# Designing a nanobody against a bacterial DUF1659 domain-containing protein

Target sequence: MAVVEKDKNTQILYKVQTGTSAGDNSPTYSTRTLSNISPDITTADALELGQAVGSLQKFPLGSVYLRNTVEVVAGE

Starting nanobody, numbered sequentially along the chain: DVQLVESGGGLVQPGGSLRLSCAASESIRNFIYMAWYRQGPGEQRELVAVIYGEDQQKYADSVKGRFTISRDNAKNMVYLLMSNLRPEDTAVYYCNRSIRGPWGQGTQVTVSS

Modelled complex:
């Protein structure tokens, strides 16, 4: 019995600065998500897409992340 | 490199509509995203709409509710339906999958009374 991955789901997360901390005025961020991204996306393309979508909204863009989620199951 | 050819621009009155087309030289089915950008006189090129994933869409606030991006993978076409056009929408419009280029010649949209 081998263990296999299936149903890989790829998302791009990007942070946008929506405020500052009251204590020290450091930036605070909210996370926004682009779903149903191709699992073959490169990190360069993921950064470019996150930056492109980030430019469509008013908040300053923070970090961009790839998130991959897979189901691990028993194979045959 | 993919060649992208924009068309469908023109002169319209305020409140008018246009549909821009973007013909691609390769299959667009595997592109991570496709986008429309515009560049007004003396301005930097700006993103106005993006389509990605399974036809998910995002828009600049300045065009929300007025512009619709779409694509037809079988025809290798991306479209921008623009409605309720305003003078500030005057620009050269470009389609692309990368802000780094290469860029086509674009298609001029002029909104003037």
């Amino acid at each position: 019995m081998a263990v296999v991955e299936k149903d890989k789901n790829t998302q791009i997360l990007y942070k946008v600065q929506t405020g500052t901390s009251a204590g020290d005025n450091s930036p605070t961020y909210s996370t926004r998500t682009l779903s149903n991204i191709s699992p073959d996306i490169t990190t360069a393309d993921a950064l470019e897409l996150g930056q492109a979508v980030g430019s469509l909204q008013k908040f300053p863009l923070g970090s961009v992340y790839l998130r991959n989620t897979v189901e691990v199951v028993a194979g045959e | 490199d993919v060649q992208l050819v924009e068309s469908g621009g023109g002169l319209v009155q305020p409140g008018g509509s246009l549909r821009l087309s973007c013909a691609a030289s390769e299959s667009i089915r595997n592109f991570i995203y496709m986008a429309w950008y515009r560049q007004g006189p003396g301005e930097q090129r700006e993103l106005v709409a993006v389509i990605y994933g399974e036809d998910q869409q995002k828009y600049a606030d300045s065009v929300k509710g007025r512009f619709t991006i779409s694509r037809d993978n079988a025809k290798n076409m991306v479209y921008l339906l623009m409605s309720n056009l305003r003078p500030e929408d005057t620009a050269v419009y470009y389609c692309n999958r990368s802000i780094r280029g290469p860029w086509g010649q674009g298609t001029q949209v002029t909104v003037s009374s």

All structures and binding outcomes here are computed predictions, not measurements.

## Candidate 1

Does K58R leave the nanobody binding better or worse than the template, the best design so far?

Prediction: Neither; binding looks about equal. In the binder's CDR2, Lys58 rests against target Val53. Arginine, also long and positively charged, keeps that contact and adds a hydrogen bond to the backbone of target Thr33, with no evident benefit. The starting design remains the template.

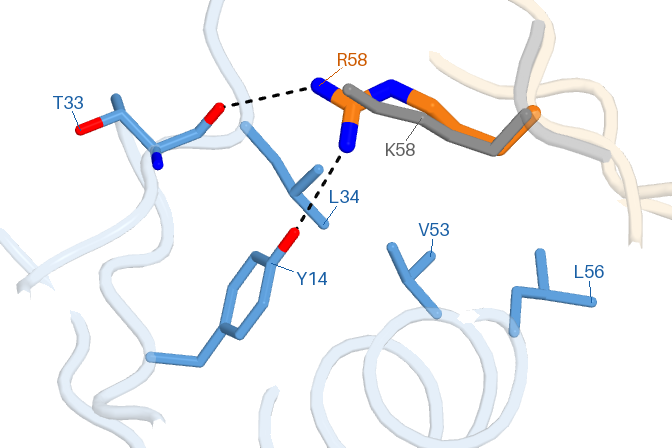
K58R near target Thr33 and Val53, with the old side chain in gray, the new one in orange and target residues in blue. Only one of the repeated predictions is pictured each time, with dashes for its possible hydrogen bonds; a bond that most other predictions lack is treated as absent in the text.

## Candidate 2

True or false: a candidate with Q56E and R100K binds about as well as the template.

Prediction: True. In CDR2, Gln56 hydrogen-bonds to the backbone of target Ser35, whereas Glu56 bonds to neighboring Asn36, which binder Glu54 now also touches. In CDR3, Lys100 loses the salt bridge Arg100 made with target Glu48. Gains and losses may cancel, and neither change is kept.

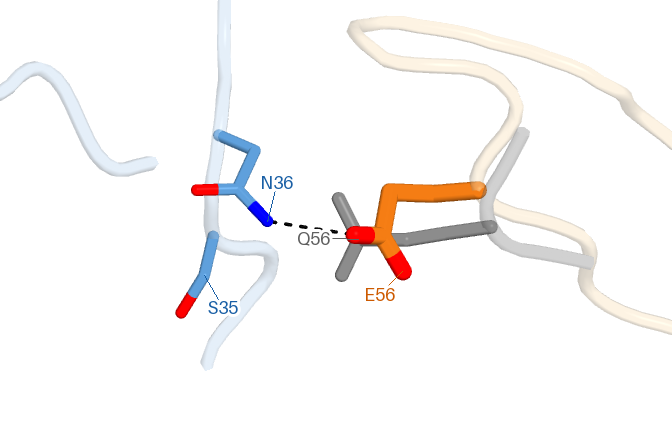
Q56E beside target Ser35 and Asn36.

## Candidate 3

Would you expect Y33I to destabilize the complex?

Prediction: No, stability likely stays the same. Tyr33 in CDR1 lies against Glu48 and Leu49 of the target helix and hydrogen-bonds to Glu48. Isoleucine keeps only the packing. Elsewhere, binder Ile99 gains contact with target Gln51 and Ala52, and binder Gln56 bonds to the target's Asn36 backbone, while binder Ile32 leaves target Asp45. The tyrosine's hydrogen bond seems replaceable, but the template stands.

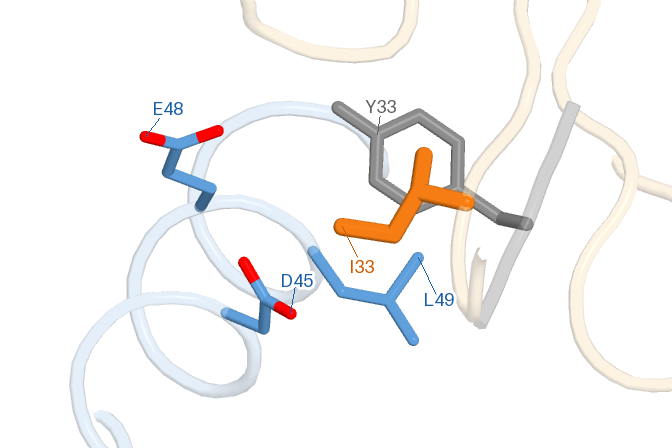
Y33I beside target Asp45, Glu48 and Leu49.

## Candidate 4

How do V50Y and R100H together affect the binder?

Prediction: It probably underperforms the template. Val50 in CDR2 only grazes target Leu49, Val53 and Leu56, while binder Arg100 pairs with target Glu48. Tyrosine may be too bulky there, and histidine is mostly uncharged, but the candidate has no reliable modelled pose to test either idea. Both changes are dropped.

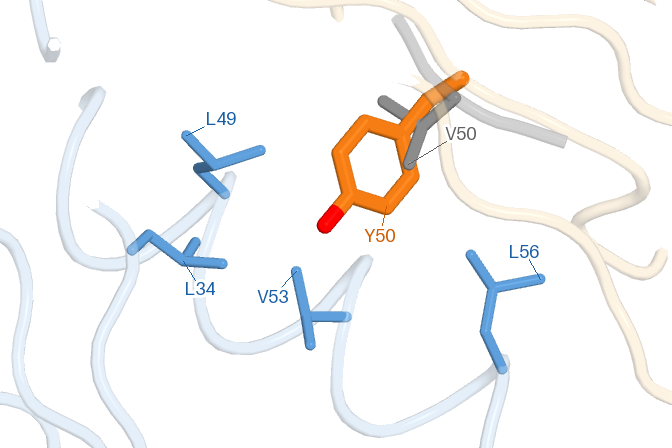
V50Y near target Leu49, Val53 and Leu56.

## Candidate 5

Is binding better or worse with Y33Q, V50A and Y52F?

Prediction: Far worse. In the template, Tyr52 of CDR2 covers a hydrophobic patch formed by target Leu34, Ile37 and Leu49, and binder Tyr33 and Val50 also border Leu49. Glutamine and alanine offer less nonpolar surface, which could matter here. With three changes and no trustworthy pose, the cause stays open, and none is kept.

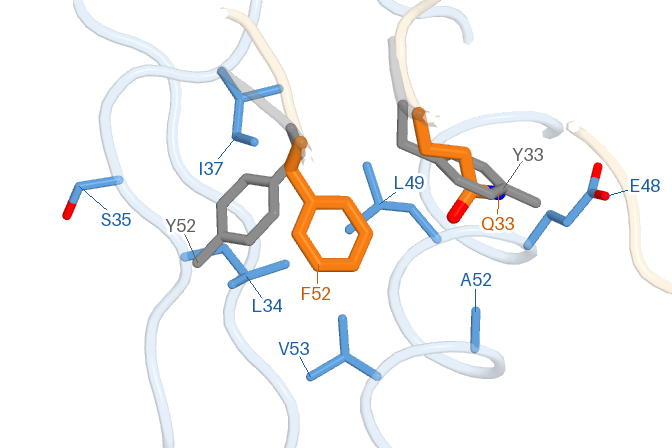
Y52F and Y33Q near target Leu34, Ile37, Glu48 and Leu49.

## Candidate 6

Claim: the I99F candidate and the template bind about equally. True or false?

Prediction: True. Ile99 in CDR3 hydrogen-bonds to target Glu48 through its backbone, and Phe99 does the same. A backbone bond needs no particular side chain, which may explain the tolerance. The template keeps isoleucine.

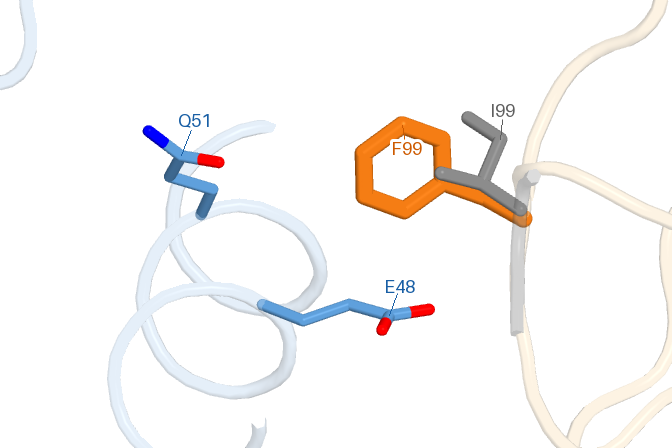
I99F beside target Glu48 and Gln51.

## Candidate 7

Would Y33F with Y52F destabilize the complex?

Prediction: No, the complex is likely stabilized. Each change removes a hydroxyl and keeps the ring. Binder Phe33 gives up the hydrogen bond to target Glu48 but now packs against Ala52 as well as Glu48 and Leu49. Binder Phe52 still covers target Leu34, Ile37 and Leu49, and binder Ile99 gains target Gln51 and Ala52.

Plain rings may suit this largely nonpolar surface, since burying a hydroxyl costs it its bonds to water. The credit cannot be divided between the changes, and both enter the template.

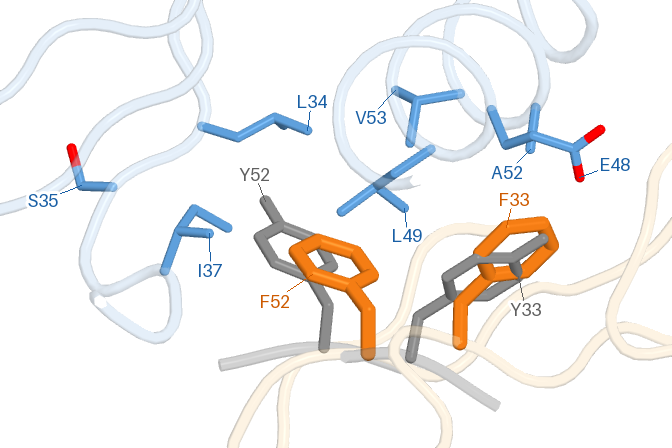
Y52F and Y33F near target Leu34, Ile37, Glu48, Leu49 and Ala52.

## Candidate 8

How does a candidate with F33N and I99K compare with the template?

Prediction: It probably underperforms. Of the binder's three contacts from Phe33, the small, polar Asn33 keeps only target Leu49. Lys99 makes no lasting contact where Ile99 lay against target Glu48, Gln51 and Ala52. A new salt bridge from binder Arg97 to target Asp45 apparently cannot make up for the lost packing, and the template stands.

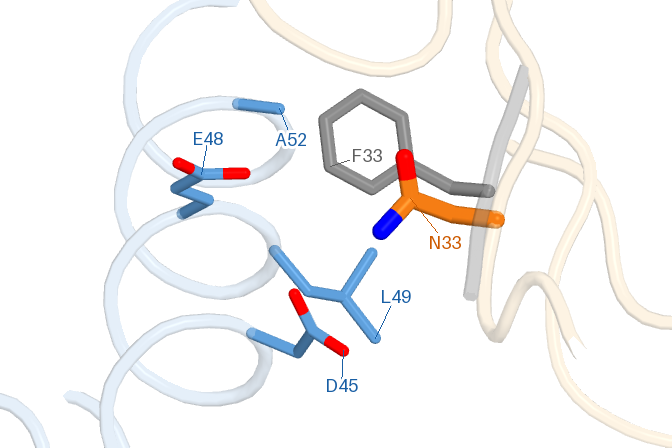
F33N near target Glu48, Leu49 and Ala52.

## Candidate 9

Do F52Y, S98T and I99L leave binding better or worse?

Prediction: Worse. Binder Tyr52 touches the same hydrophobic patch as Phe52. Leu99 keeps the packing of Ile99 and makes a backbone hydrogen bond to target Glu48. Thr98 in CDR3, however, loses the hydrogen bond from Ser98 to Glu48. That loss or the restored hydroxyl could be responsible, and all three changes are dropped.

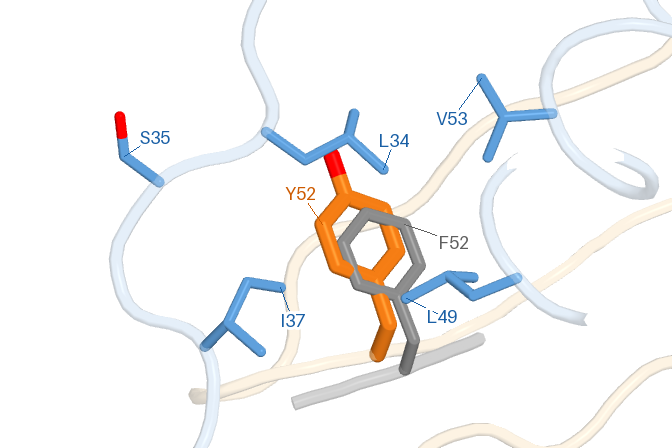
F52Y beside target Leu34, Ile37 and Leu49.

## Candidate 10

True or false: the K58V candidate binds about as well as the template.

Prediction: False; it binds worse. Binder Val58 keeps the lysine's contact with target Val53 and adds Leu56, so the contacts do not explain the decline. The position may prefer a long, positively charged side chain, and Lys58 stays.

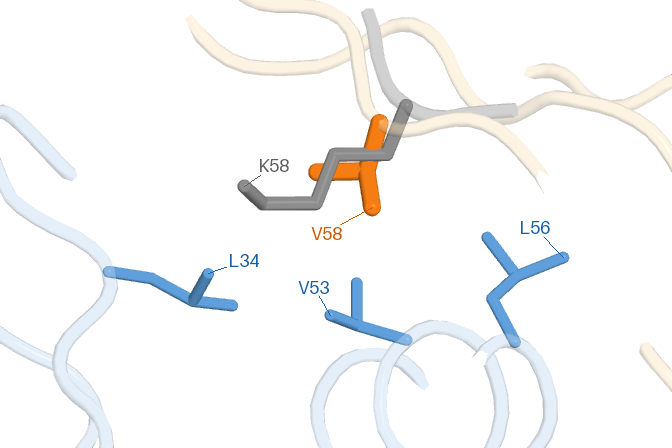
K58V beside target Val53 and Leu56.

## Candidate 11

Would you expect K58I to destabilize the complex?

Prediction: Yes, it likely does. Like valine, binder Ile58 touches target Leu56 as well as Val53. Both residues are uncharged and branch close to the backbone, and either trait might be the drawback. Extra hydrophobic contact is no guarantee of improvement, and the lysine is retained.

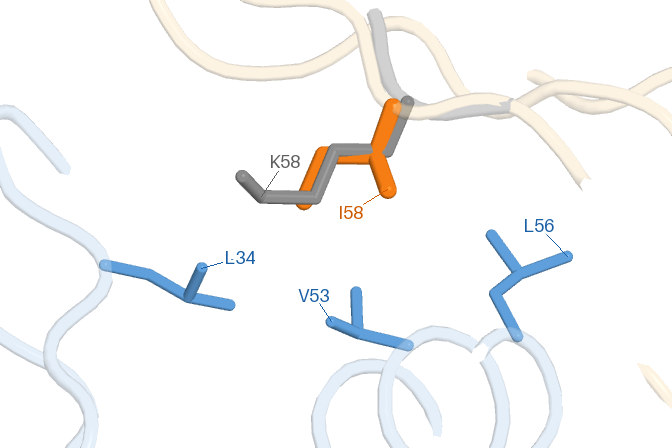
K58I beside target Val53 and Leu56.

## Candidate 12

What do F33W and F52R together do to the binder?

Prediction: It probably falls far below the template. Both binder phenylalanines pack against target Leu49. Tryptophan may crowd the helix, while arginine would bring a charge to the hydrophobic patch. These remain guesses because no dependable pose emerges, and both changes are discarded.

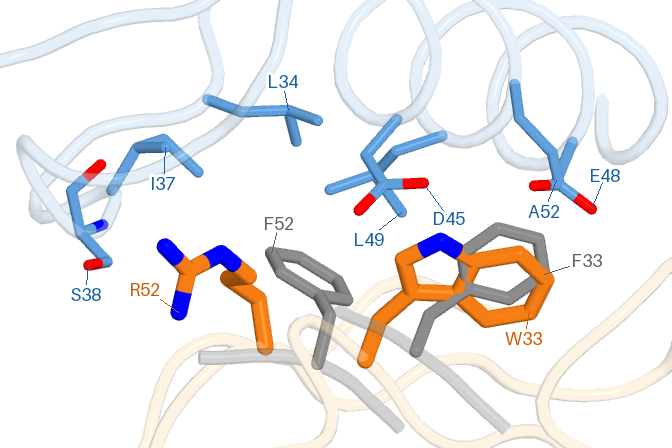
F52R and F33W near target Leu34, Ile37, Glu48 and Leu49.

## Candidate 13

Is binding better or worse with F31I and F33Y?

Prediction: Worse. Position 31 in CDR1 has no steady hold on the target with either residue. Binder Tyr33 regains its hydrogen bond to target Glu48 but loses Ala52, and binder Ile99 loses target Gln51 and Ala52. This mirrors Candidate 7 and suggests that phenylalanine fits the helix better, though F31I could act indirectly. The template stands.

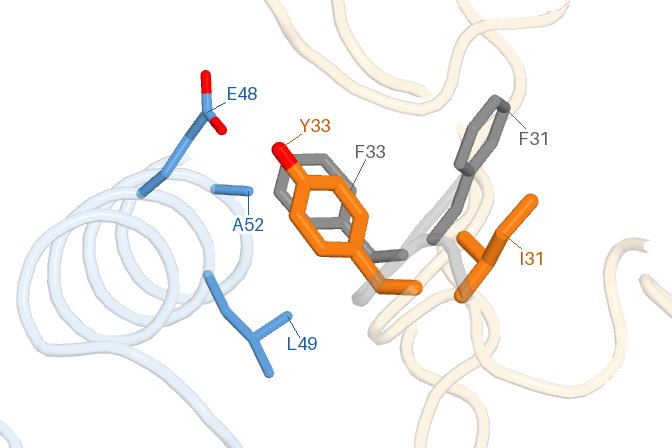
F33Y and F31I, with target Glu48, Leu49 and Ala52.

## Candidate 14

Claim: a candidate with K58F and R100S binds about as well as the template. True or false?

Prediction: False; it binds worse. Binder Phe58 adds target Leu34 to its Val53 contact, and binder Val50 reaches target Leu56. However, Ser100 loses the arginine's salt bridge to target Glu48 and hydrogen bond to Gln51, and binder Ile99 also leaves Gln51. Each change removes a positive charge, and either could contribute. Neither is kept.

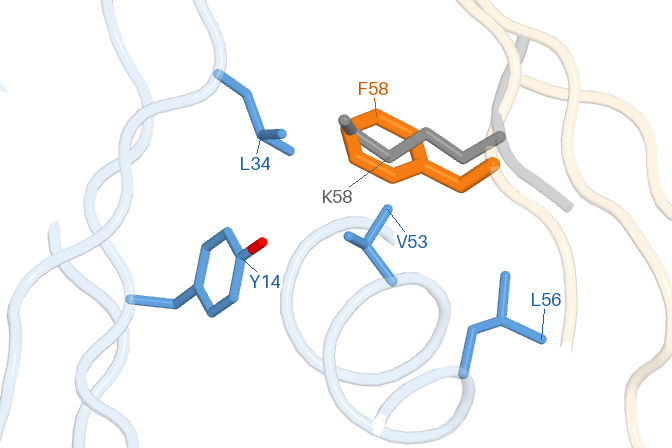
K58F near target Leu34, Val53 and Leu56.

## Candidate 15

Would R29S, G53S and S98R together destabilize the complex?

Prediction: No, the complex is likely stabilized. Where binder Ser98 made a hydrogen bond to target Glu48, Arg98 packs against that residue and forms salt bridges with both it and Asp45. These acids lie about a helical turn apart, within reach of one arginine. Ser53 in CDR2 adds a hydrogen bond to the target's Asn36 backbone, which glycine did not make. Position 29 in CDR1 has no stable contact before or after.

The salt bridges are a plausible source of the gain, but no change is tested alone. All three join the template.

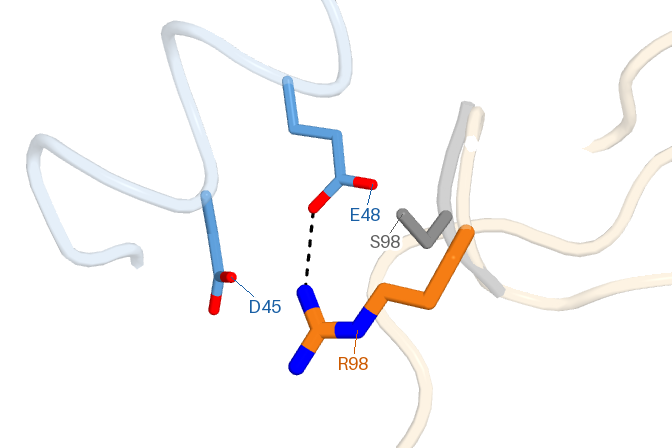
S98R beside target Asp45 and Glu48.

## Candidate 16

How does I32A affect the binder relative to the template?

Prediction: It probably outperforms the template. Ile32 in CDR1 touches target Ile41, Asp45 and Leu49, whereas alanine touches only Asp45. Meanwhile, binder Ser53 trades its bond to target Asn36 for packing against Ile37 and a hydrogen bond to the Ser38 backbone. The smaller side chain may let CDR2 settle more comfortably on this target loop. Ala32 is carried forward.

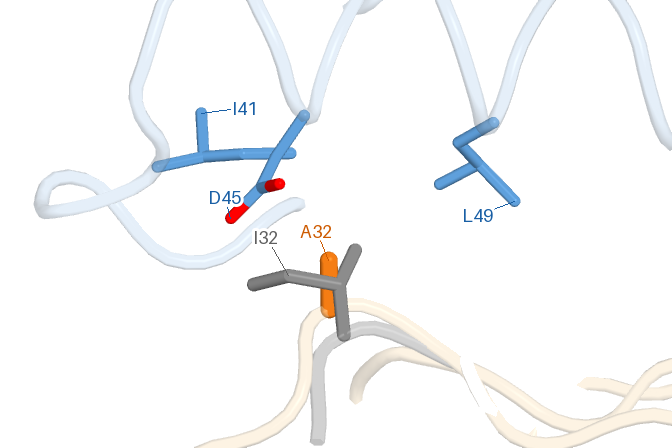
I32A near target Ile41, Asp45 and Leu49.

## Candidate 17

Do A32I, F33H and I99N leave binding better or worse?

Prediction: Far worse. Binder Ile32 loses the alanine's contact with target Asp45, His33 retains only target Leu49, and Asn99 merely brushes target Glu48, without the isoleucine's packing or backbone bond. Binder Ser53 also shifts from target Ile37 and Ser38 back to Asn36. As in Candidate 8, polar residues at 33 and 99 accompany a thinner interface, though the reversal at 32 may share the blame. The template is unchanged.

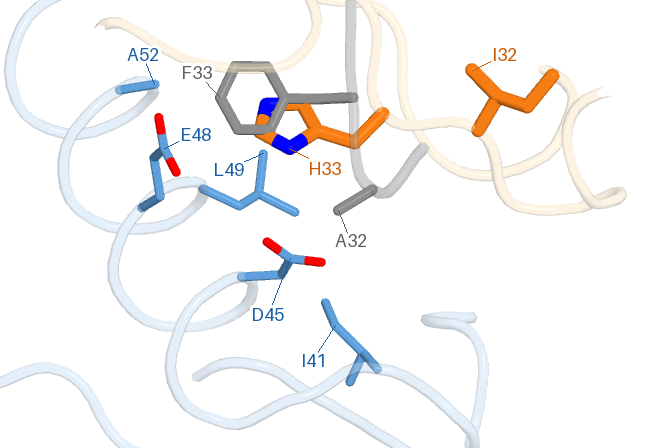
F33H and A32I near target Asp45, Glu48, Leu49 and Ala52.

## Candidate 18

True or false: the F52L candidate and the template bind about equally.

Prediction: False; the candidate binds far worse. Binder Leu52 still touches target Leu34 and Leu49 but no longer reaches Ile37, and binder Ser53 loses both Ile37 and its bond to target Ser38. Hydrophobicity alone seems insufficient: the broad ring may be needed to span the patch and position its neighbor. Phe52 stays.

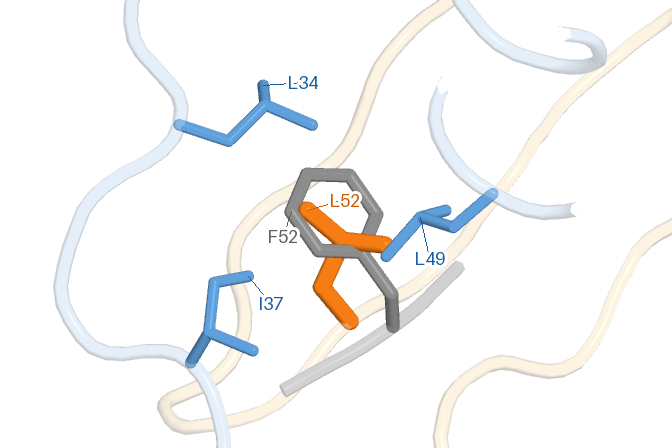
F52L beside target Leu34, Ile37 and Leu49.

## Candidate 19

Would you expect K58R to destabilize the complex in the current template?

Prediction: No, stability likely stays the same. Binder Arg58 rests against target Val53 just as lysine does, this time without the bond to target Thr33. The result again fits a preference for a long, positive side chain, and Lys58 remains.

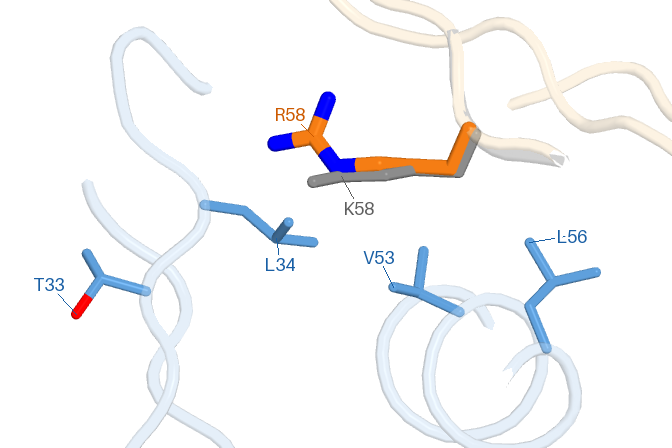
K58R near target Thr33 and Val53.

## The best design

Candidate 16 is the best overall, carrying R29S, I32A, Y33F, Y52F, G53S and S98R. It is predicted to bind far better than the starting nanobody, with moderate confidence in the modelled interface.

Final sequence: DVQLVESGGGLVQPGGSLRLSCAASESISNFAFMAWYRQGPGEQRELVAVIFSEDQQKYADSVKGRFTISRDNAKNMVYLLMSNLRPEDTAVYYCNRRIRGPWGQGTQVTVSS

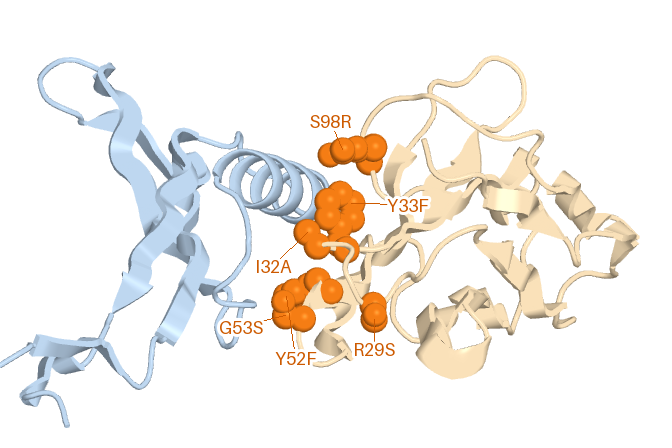
The final complex, with the target in pale blue, the binder in pale orange and side chains that differ from the start as orange spheres.

## What this target wants from a binder

The predictions favor a nonpolar core around target Leu49. Phenylalanine at binder position 52 spans target Leu34, Ile37 and Leu49, while phenylalanine at 33 and isoleucine at 99 lie along the helix near target Glu48 and Ala52. Framework Leu47, never varied, covers target Ala52 and Leu56.

Around that core, they favor a small alanine at binder position 32 and lysine or arginine at 58. The best design also sets Arg98 against the acidic target pair Asp45 and Glu48, and uses Ser53 and Gln56 to hydrogen-bond to the target's loop backbone, although none of these three is tested in isolation.

The clearest predicted liabilities in the binder are leucine at 52, valine or isoleucine at 58, and isoleucine in place of Ala32. Evidence from combined changes also argues against polar side chains at 33 and 99, tryptophan at 33, arginine at 52 and a return to tyrosine at either ring position.